The target is a lipoyl-binding domain-containing protein from unclassified Lentisphaerota, represented by this sequence: MIECPSGLSYSHEHMWAKATPKTKVAEVGISHDLTEELEEVLSIDLPMEGDELDMDTLCIHLHLESGDVRHLRSPLSGRVLEINREVLDSPTLLHLDPYKHWLYKMEYDEPEELDLLMDHTQYSRYLDNL

The starting design is a 70-residue minibinder: RFSRFPESPEYLIEQIESLYRFVQFFGLPSPEAIQKYQQAREMYEQGRLTAESAREFQRFFKELIRRRRQ

In silico complex, binder last:
Amino acid sequence: MIECPSGLSYSHEHMWAKATPKTKVAEVGISHDLTEELEEVLSIDLPMEGDELDMDTLCIHLHLESGDVRHLRSPLSGRVLEINREVLDSPTLLHLDPYKHWLYKMEYDEPEELDLLMDHTQYSRYLDNL
Amino acid sequence: RFSRFPESPEYLIEQIESLYRFVQFFGLPSPEAIQKYQQAREMYEQGRLTAESAREFQRFFKELIRRRRQ
Repeated sequence: MIECPSGLSYSHEHMWAKATPKTKVAEVGISHDLTEELEEVLSIDLPMEGDELDMDTLCIHLHLESGDVRHLRSPLSGRVLEINREVLDSPTLLHLDPYKHWLYKMEYDEPEELDLLMDHTQYSRYLDNL
Repeated sequence: RFSRFPESPEYLIEQIESLYRFVQFFGLPSPEAIQKYQQAREMYEQGRLTAESAREFQRFFKELIRRRRQ
């Protein structure tokens, strides 16, 4: 069992956000626990830079080896600043080190939404109760 | 302003259920939360669940989570 890193915020749908309150910028990725549920990811559809996202709105598709699609929702509201083209080119990076390879960066505009996310201790307890 | 990800009613009700279970994780289910989830379920079964109405249910459960964390 891989411990979820401290310093990240986690959603109940297994997304993480690394938020910097001073700049209101967050990196967004998937947790290790999500990668254990996934088949091999063959391709990824990400939002576009400049897109405005609402919390819990669908923004990512992971296209799996079976032909199934996993749908992911943004953990925060805001504007997409940058997408990770390295992960687009090599989706296996998500399976290798999901906490190193963010999917997109965003400027979040509703900082109170962080109160709806879990710290690593809460997320560990959440995982134990699934 | 693009969305390549249309939200079917099936996907909307699955997300609402997931959020409802997350509310229960933070505490014992309340009659209010149970009734609200049942309303969402009924709208889905009657073919009335839309993205707009789903957002209303999402907003309700998020507010419950916020209140329980204060």

In the starting model, the binder's opening loop lays F5 against target D45 and L58 through H61. Its first helix brings Y11 to target H71 and R73, L19 and F22 to target H12, and F22 and F25 to target Y126. From its third helix, K62 pairs with target D56, and R69 hydrogen-bonds to the target backbone at D115 and L117.

All structures and outcomes here are computed rather than measured, so every effect on binding is a prediction. Each mutant is made from, and compared with, the best binder so far, called the incumbent.

What does R55K do in the third helix?

It makes no appreciable predicted difference, and the starting design remains the incumbent. The arginine only grazes target T57, and lysine finds no lasting partner. There is apparently little here to lose.

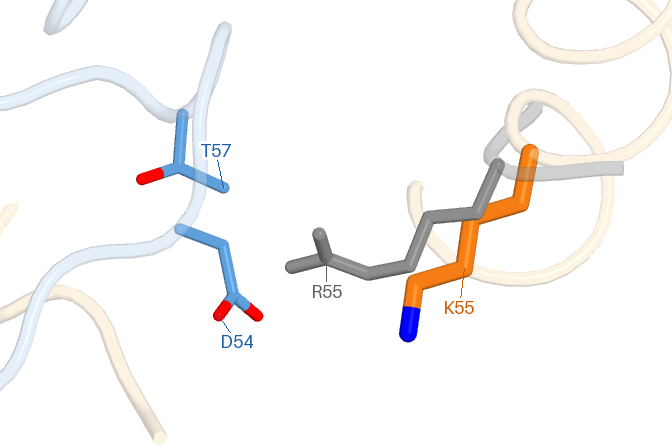
R55K near target D54 and T57, with the old side chain in gray, the new one in orange and target residues in blue. Here and below, any dashes link polar atoms that lie close in one sampled model; only those that persist from model to model count as bonds in the text.

How do Q58R and K62H fare together in the same helix?

They give a predicted gain, and both are carried forward. Histidine stays against target M55 and L116, replacing lysine's salt bridge to target D56 with a hydrogen bond. Binder position 58 moves from the edge of target R73 toward target D54 through T57, an acidic stretch that may suit arginine. Binder Q15, S18 and R69 also add hydrogen bonds. Neither mutation can be credited separately.

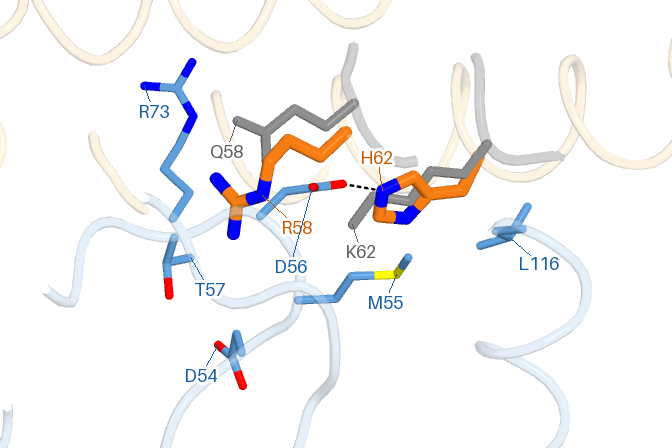
K62H and Q58R with target D54 through T57, R73 and L116.

What comes of combining F5P in the loop, E14I in the first helix and R55P in the third?

The result is a large predicted loss, so the incumbent stays. Binder F5 covers target D45, L46 and L58 through H61, whereas proline only skims H61. The binder shifts, and its F2 takes over part of the vacated surface. Positions 14 and 55 give up only faint contacts, though proline may also disturb the third helix. The missing aromatic ring is a plausible cause, but it is not isolated.

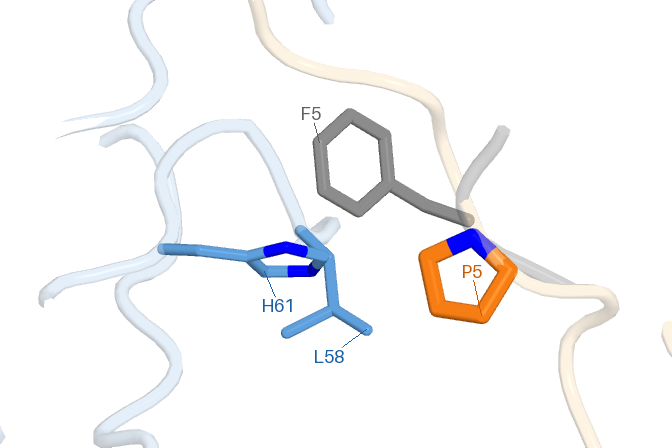
F5P beside target L58 and H61, with the old binder laid onto the new pose.

How does F22L affect the first helix's hold on the target?

It brings a predicted loss and is dropped. Phenylalanine spans target H12, M118 and Y126, while the smaller leucine reaches only H12. Binder F26 moves against target M118, but binder L19 loses target H12. A broad, flat ring seems better able to bridge these aromatic and sulfur-containing side chains.

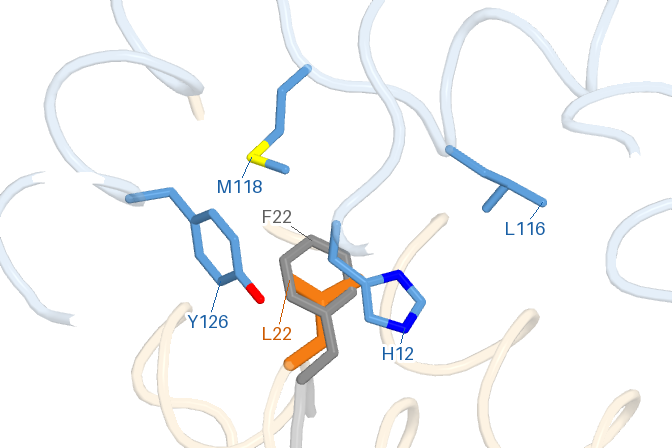
F22L among target H12, L116, M118 and Y126.

What happens with F5V in the loop and F25A in the first helix?

A large predicted loss follows, and neither is kept. Valine retains only target H61 from the wide patch under F5. Alanine gives up target Y126 and scarcely reaches target N129. The binder shifts and its F2 again moves in, this time against target L58 and C59. Both mutations remove a large nonpolar surface, so either or both could be responsible.

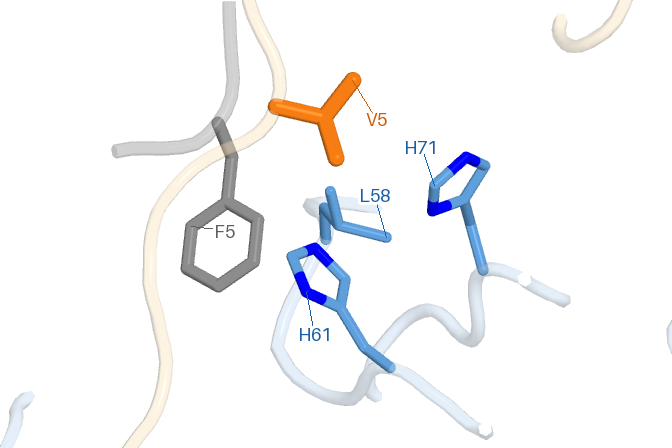
F5V with target L58, H61 and H71, the old binder superimposed on the new pose.

Where does I65S, in the third helix, leave the design?

It earns a predicted gain and joins the incumbent. Isoleucine rests against target L116 and serine has no stable contact, so the local change does not explain the result. The binder does settle differently: its F25 reaches target L130, and its R58 lies against target D56 and hydrogen-bonds to the backbone of target M55, while its F5 loses target D45 and I60. The smaller side chain may permit a better overall fit.

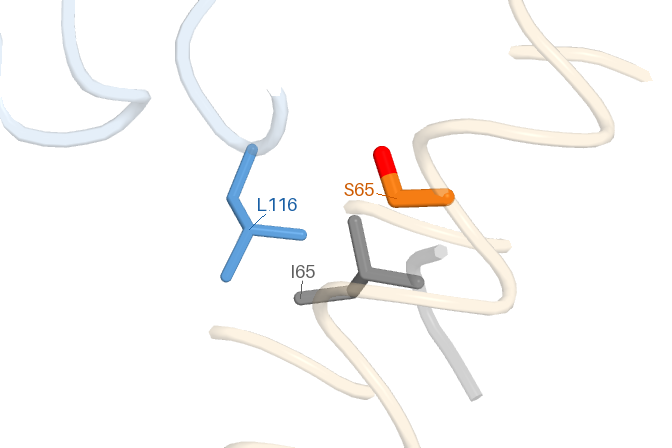
I65S next to target L116.

What is the effect of F2K, Y11Q and R69K together?

The predicted effect is a loss, leaving the incumbent in place. Binder F2 now lies over target D45 through P47 and C59 through H61, and lysine abandons that surface. Q11 only brushes target H71, where tyrosine makes a hydrogen bond. K69 keeps the bond to the backbone of target L117 but loses arginine's contacts with target L116, M118 and Q122. With separate regions changing at once, the cost cannot be assigned.

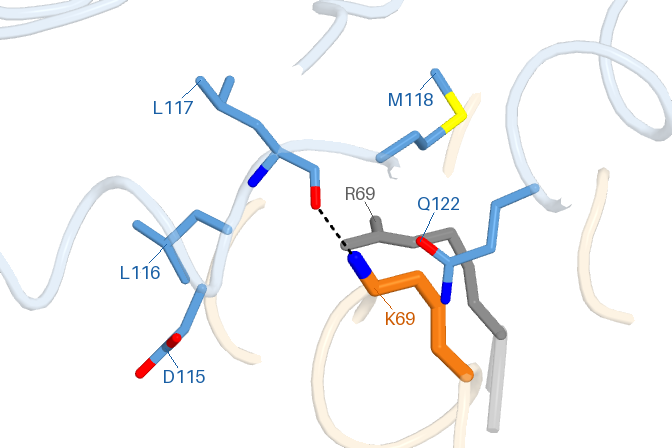
R69K facing target D115 through M118 and Q122.

How does the loop respond to R4K and E7V?

Predicted binding is about level, and the incumbent is retained. Binder R4 has only a glancing contact with target D51, and E7 hydrogen-bonds to the backbone of target L58. Neither replacement engages the target steadily, while binder F5 regains target I60. These polar contacts appear dispensable here, or else the extra packing offsets them.

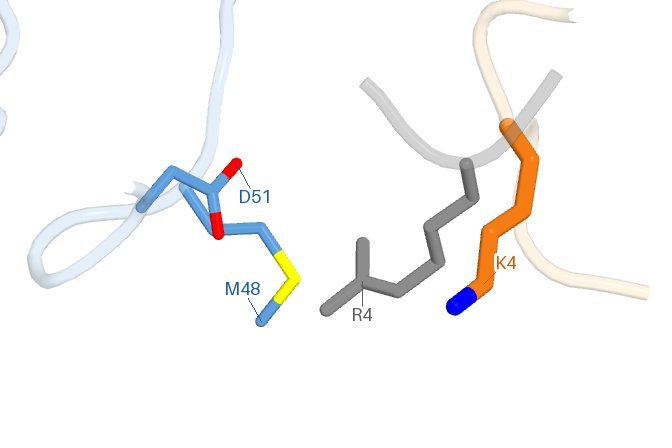
R4K near target M48 and D51.

What about Y11E in the first helix with R59V in the third?

This mutant shows a predicted loss and is set aside. Glutamate still hydrogen-bonds to target H71 but lacks the tyrosine ring's packing against it. Valine gives up R59's salt bridges to target E110 and E113 and its contact with target L116. Binder R58 also ends up near the like charge of target R73. Both mutations make the binder more negative, which may suit this largely acidic site poorly.

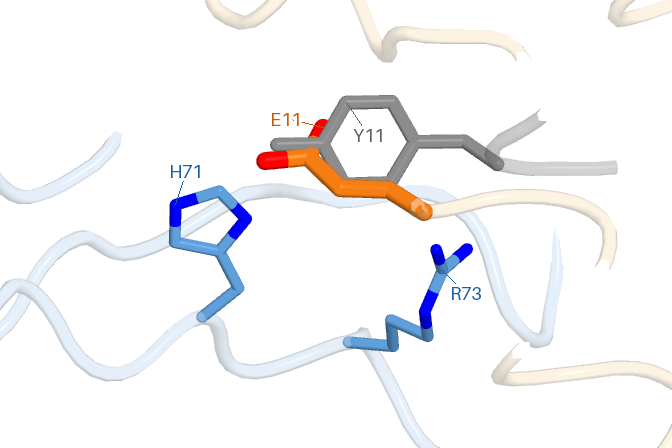
Y11E beside target H71 and R73.

How does the third helix take R58M, R59H and R69L?

There is a large predicted loss, and none is carried forward. M58 still touches target D56 but loses the salt bridge to it and the hydrogen bond to the backbone of target M55. H59 lets go of target E110, E113 and L116. L69 stays against target M118 and Q122, but its side chain cannot donate hydrogen bonds to the target backbone at L116 and L117. The combined removal of positive charge and donors probably accounts for the decline.

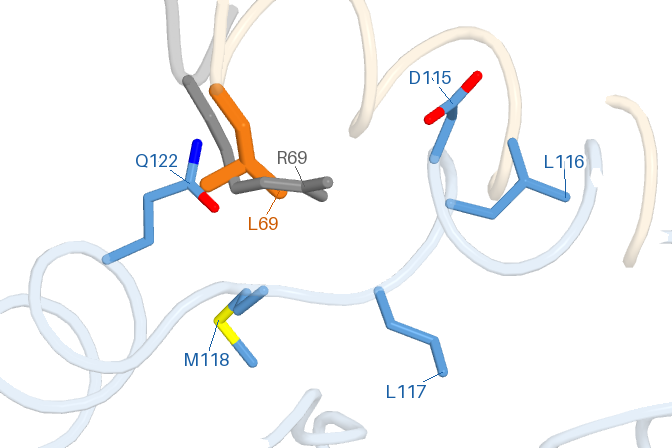
R69L with target D115 through M118 and Q122.

What does R69K do on its own?

It causes a large predicted loss, so arginine stays. Lysine hydrogen-bonds to the target backbone at D115 and L117 but loses target L116, M118 and Q122. The binder shifts, and its F25, R58 and R59 each give up a contact too. Since the charge is unchanged, the position seems to depend on arginine's reach and its flat guanidinium group, which can bond to several acceptors at once.

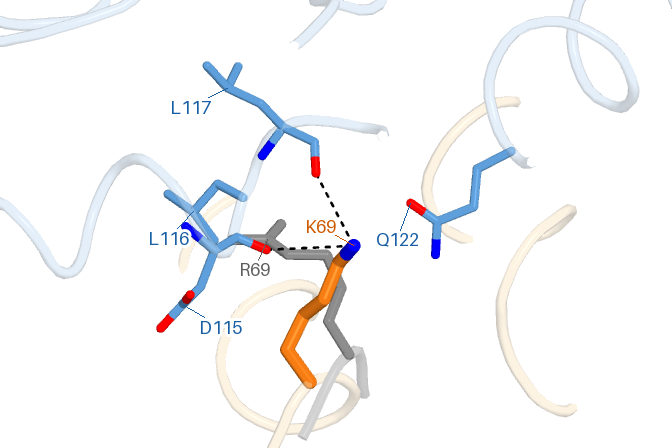
R69K by target D115, L116, L117 and Q122, with the old binder overlaid on the new pose.

How do F22L, F26W and R55V behave as a set?

They add up to a predicted loss, and the incumbent holds. L22 keeps target H12 and Y126 but loses target M118, which the larger W26 now covers along with target Q122. V55 drops only a light touch on target D54. The binder shifts, breaking the salt bridges from its R58 to target D56 and its R59 to target E110. The tryptophan's added packing apparently fails to make up for the rest.

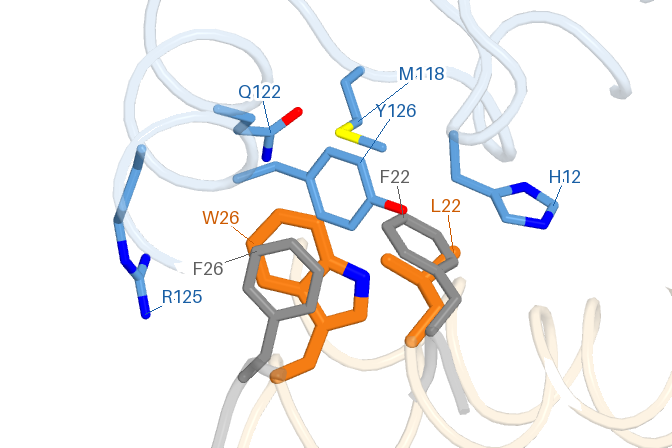
F22L and F26W amid target H12, M118, Q122, R125 and Y126.

What follows from L19E in the first helix with R58H and E63Q in the third?

A large predicted loss rules this mutant out. The binder sits differently on the target: position 19 moves from target H12 to H61 and H71, position 58 moves from target M55 and D56 to V69, and position 63 loses target L116. A charge in place of a packed leucine could upset the original arrangement, as could the missing arginine.

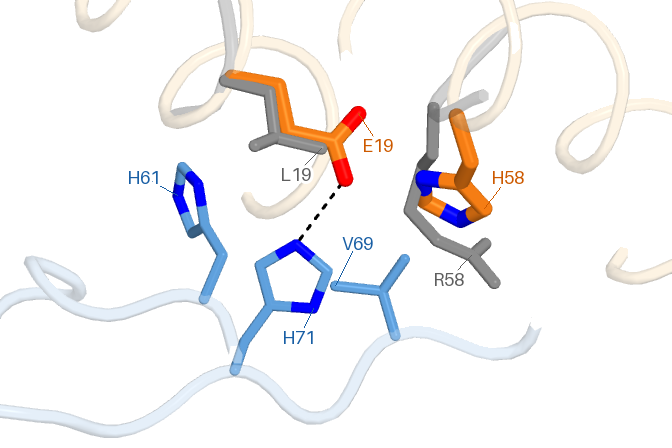
L19E and R58H with target H61, V69 and H71, the old binder laid onto the new pose.

What do E7G, F22W and R59K produce?

They produce a large predicted loss and are discarded. In the incumbent, E7 bonds to the backbone of target L58, F22 lies among target H12, M118 and Y126, and R59 pairs with target E110 and E113. The mutant cannot be placed reliably on the target, so there are no trustworthy new contacts to explain the outcome.

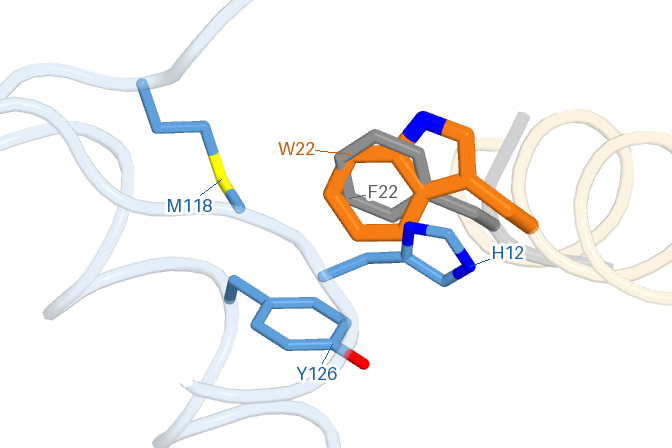
F22W shown with target H12, M118 and Y126.

How do L19N and F22W fare in the first helix?

The predicted loss is large, and the incumbent is unchanged. Tryptophan meets the same target residues as phenylalanine, H12, M118 and Y126. Asparagine trades leucine's packing against target H12 for hydrogen bonds to target H12, D56 and R73. New hydrogen bonds need not help, because polar groups must shed water to form them. That cost or the bulkier ring may be to blame, but the contacts do not settle it.

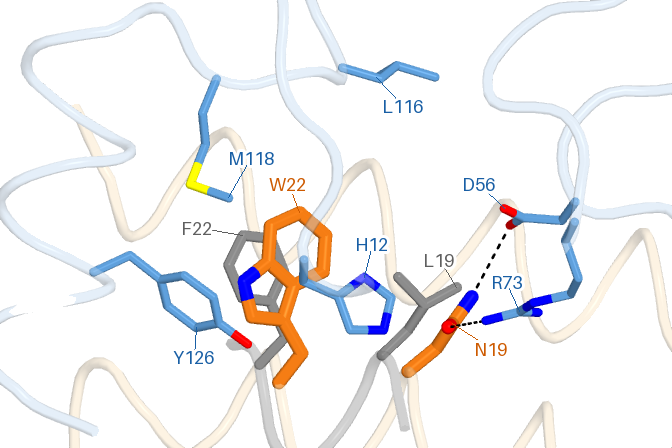
F22W and L19N with target H12, D56, R73, L116, M118 and Y126.

What does F2V change in the loop?

Predicted binding hardly moves, and F2 is kept. Phenylalanine lies across target D45 through P47 and C59 through H61, while valine makes no lasting contact. The contacts alone do not explain so small an effect. Perhaps a residue this close to the chain's end is only loosely held, with binder F5 already occupying part of the same patch.

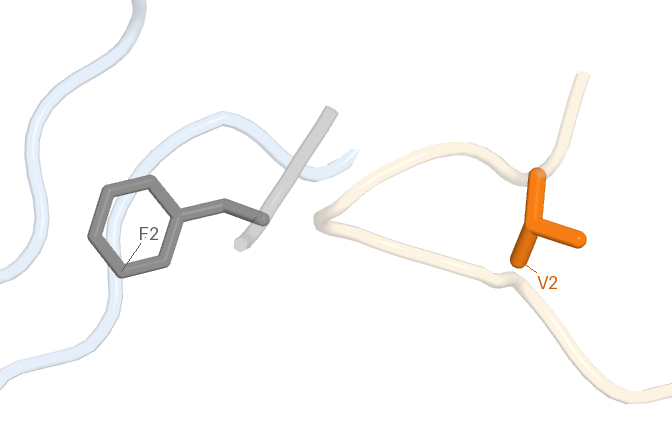
F2V with the old binder laid onto the new pose and no target residue near enough to draw.

What happens when the first helix carries F25K?

The mutant suffers a large predicted loss and is rejected. Phenylalanine rests against target Y126 and L130. With lysine, the binder adopts another placement, putting that side chain against target M48 and in a salt bridge with target D51. A charged group probably fits the original nonpolar patch badly, and the new ion pair does not appear to compensate.

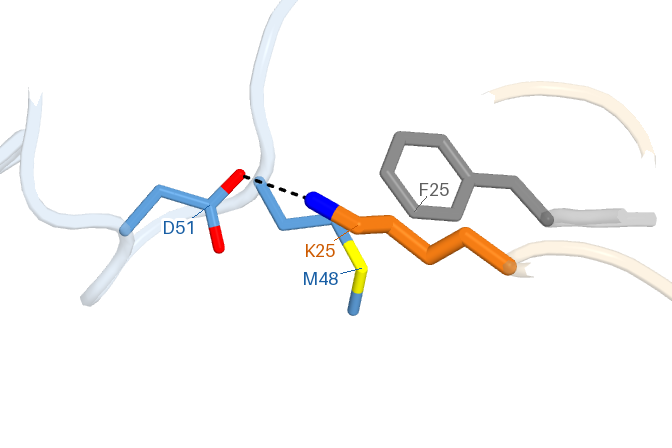
F25K beside target M48 and D51, with the old binder superimposed on the new pose.

How do Y11Q and Q15G in the first helix combine with R66L in the third?

Together they yield a predicted gain and form the new incumbent. Q11 keeps a hydrogen bond to target H71, lies against target L58 and bonds through its backbone to target R73. G15 gives up glutamine's hydrogen bond to target R73, and L66 adds target L116 to the old contact with target D115. Binder F5 spreads onto target D45, L46 and P47, although binder R58 loses its salt bridge. Removing the side chain at 15 may let the helix settle closer, but no mutation is isolated, and Y11Q also appears in an earlier losing mutant.

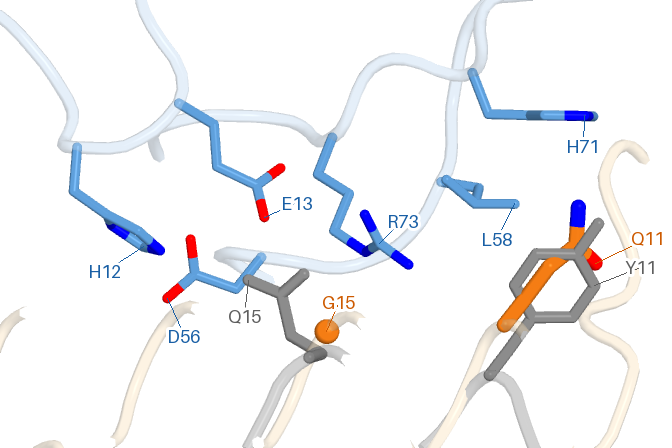
Y11Q and Q15G with target H12, E13, D56, L58, H71 and R73.

What results from R4F and F5M in the loop with L19Y in the first helix?

The outcome is a large predicted loss, and the incumbent stands. F4 gives up arginine's contact with target M48 and salt bridge to target D51, moving onto target L58 through H61. That is only part of the patch F5 covers, and M5 finds no steady partner. Y19 keeps target H12 and adds a hydrogen bond to target D56, but the binder shifts and its E7 and S18 each lose a hydrogen bond. A ring placed one position earlier seems an incomplete substitute, though L19Y may share the cost.

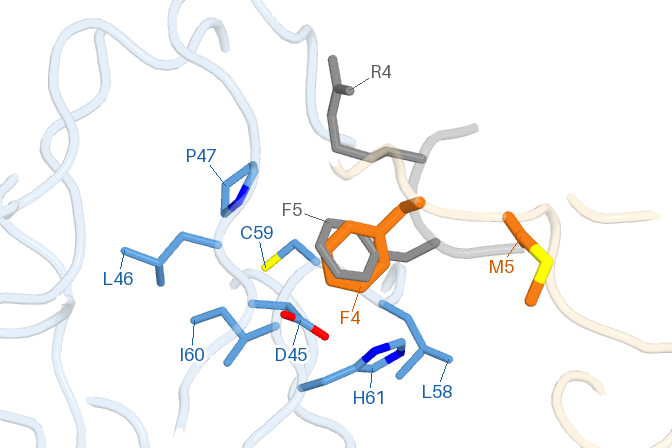
R4F and F5M against target D45 through P47 and L58 through H61.

The best design overall carries Y11Q, Q15G, Q58R, K62H, I65S and R66L. It shows a large predicted gain over the start, with a confidently modelled interface, and has this sequence: RFSRFPESPEQLIEGIESLYRFVQFFGLPSPEAIQKYQQAREMYEQGRLTAESAREFRRFFHELSLRRRQ

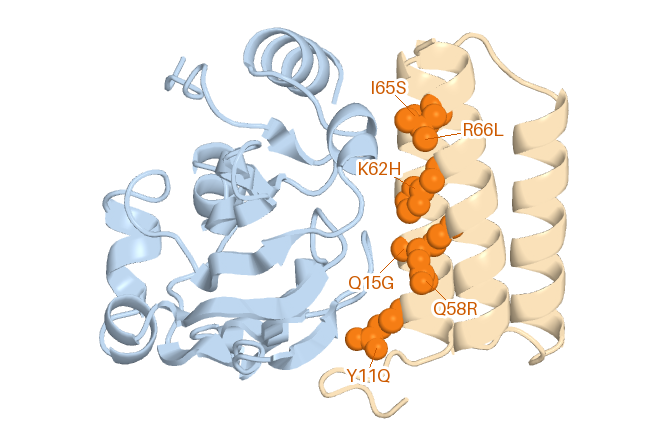
The whole final complex, with the target in pale blue, the binder in pale orange and the side chains that differ from the start as orange spheres.

What, then, does this target want from a binder?

The predictions favor phenylalanine at binder position 5 over target D45 through P47 and L58 through H61, at 22 among target H12, M118 and Y126, and at 25 against target Y126. They also favor arginine at binder position 69, bonding to the target backbone around L117, where even lysine falls well short. Single mutations support positions 22, 25 and 69. The case for F5, and for binder L19 against target H12, rests on combined mutants, all of them large predicted losses.

Around these anchors, the favored design sets R58 and H62 by target D56, Q11 by target H71 and R73, and L66 against target D115 and L116, with glycine at 15, although these arrive in groups. Serine is preferred to isoleucine at binder position 65, while positions 2, 4, 7 and 55 each tolerate at least one substitution. The predictions argue against shrinking the aromatic anchors, putting charge on nonpolar patches and stripping the arginines that face the target's acidic surface. They also give no support to tryptophan at 22 or to proline in the third helix, though neither is tested alone.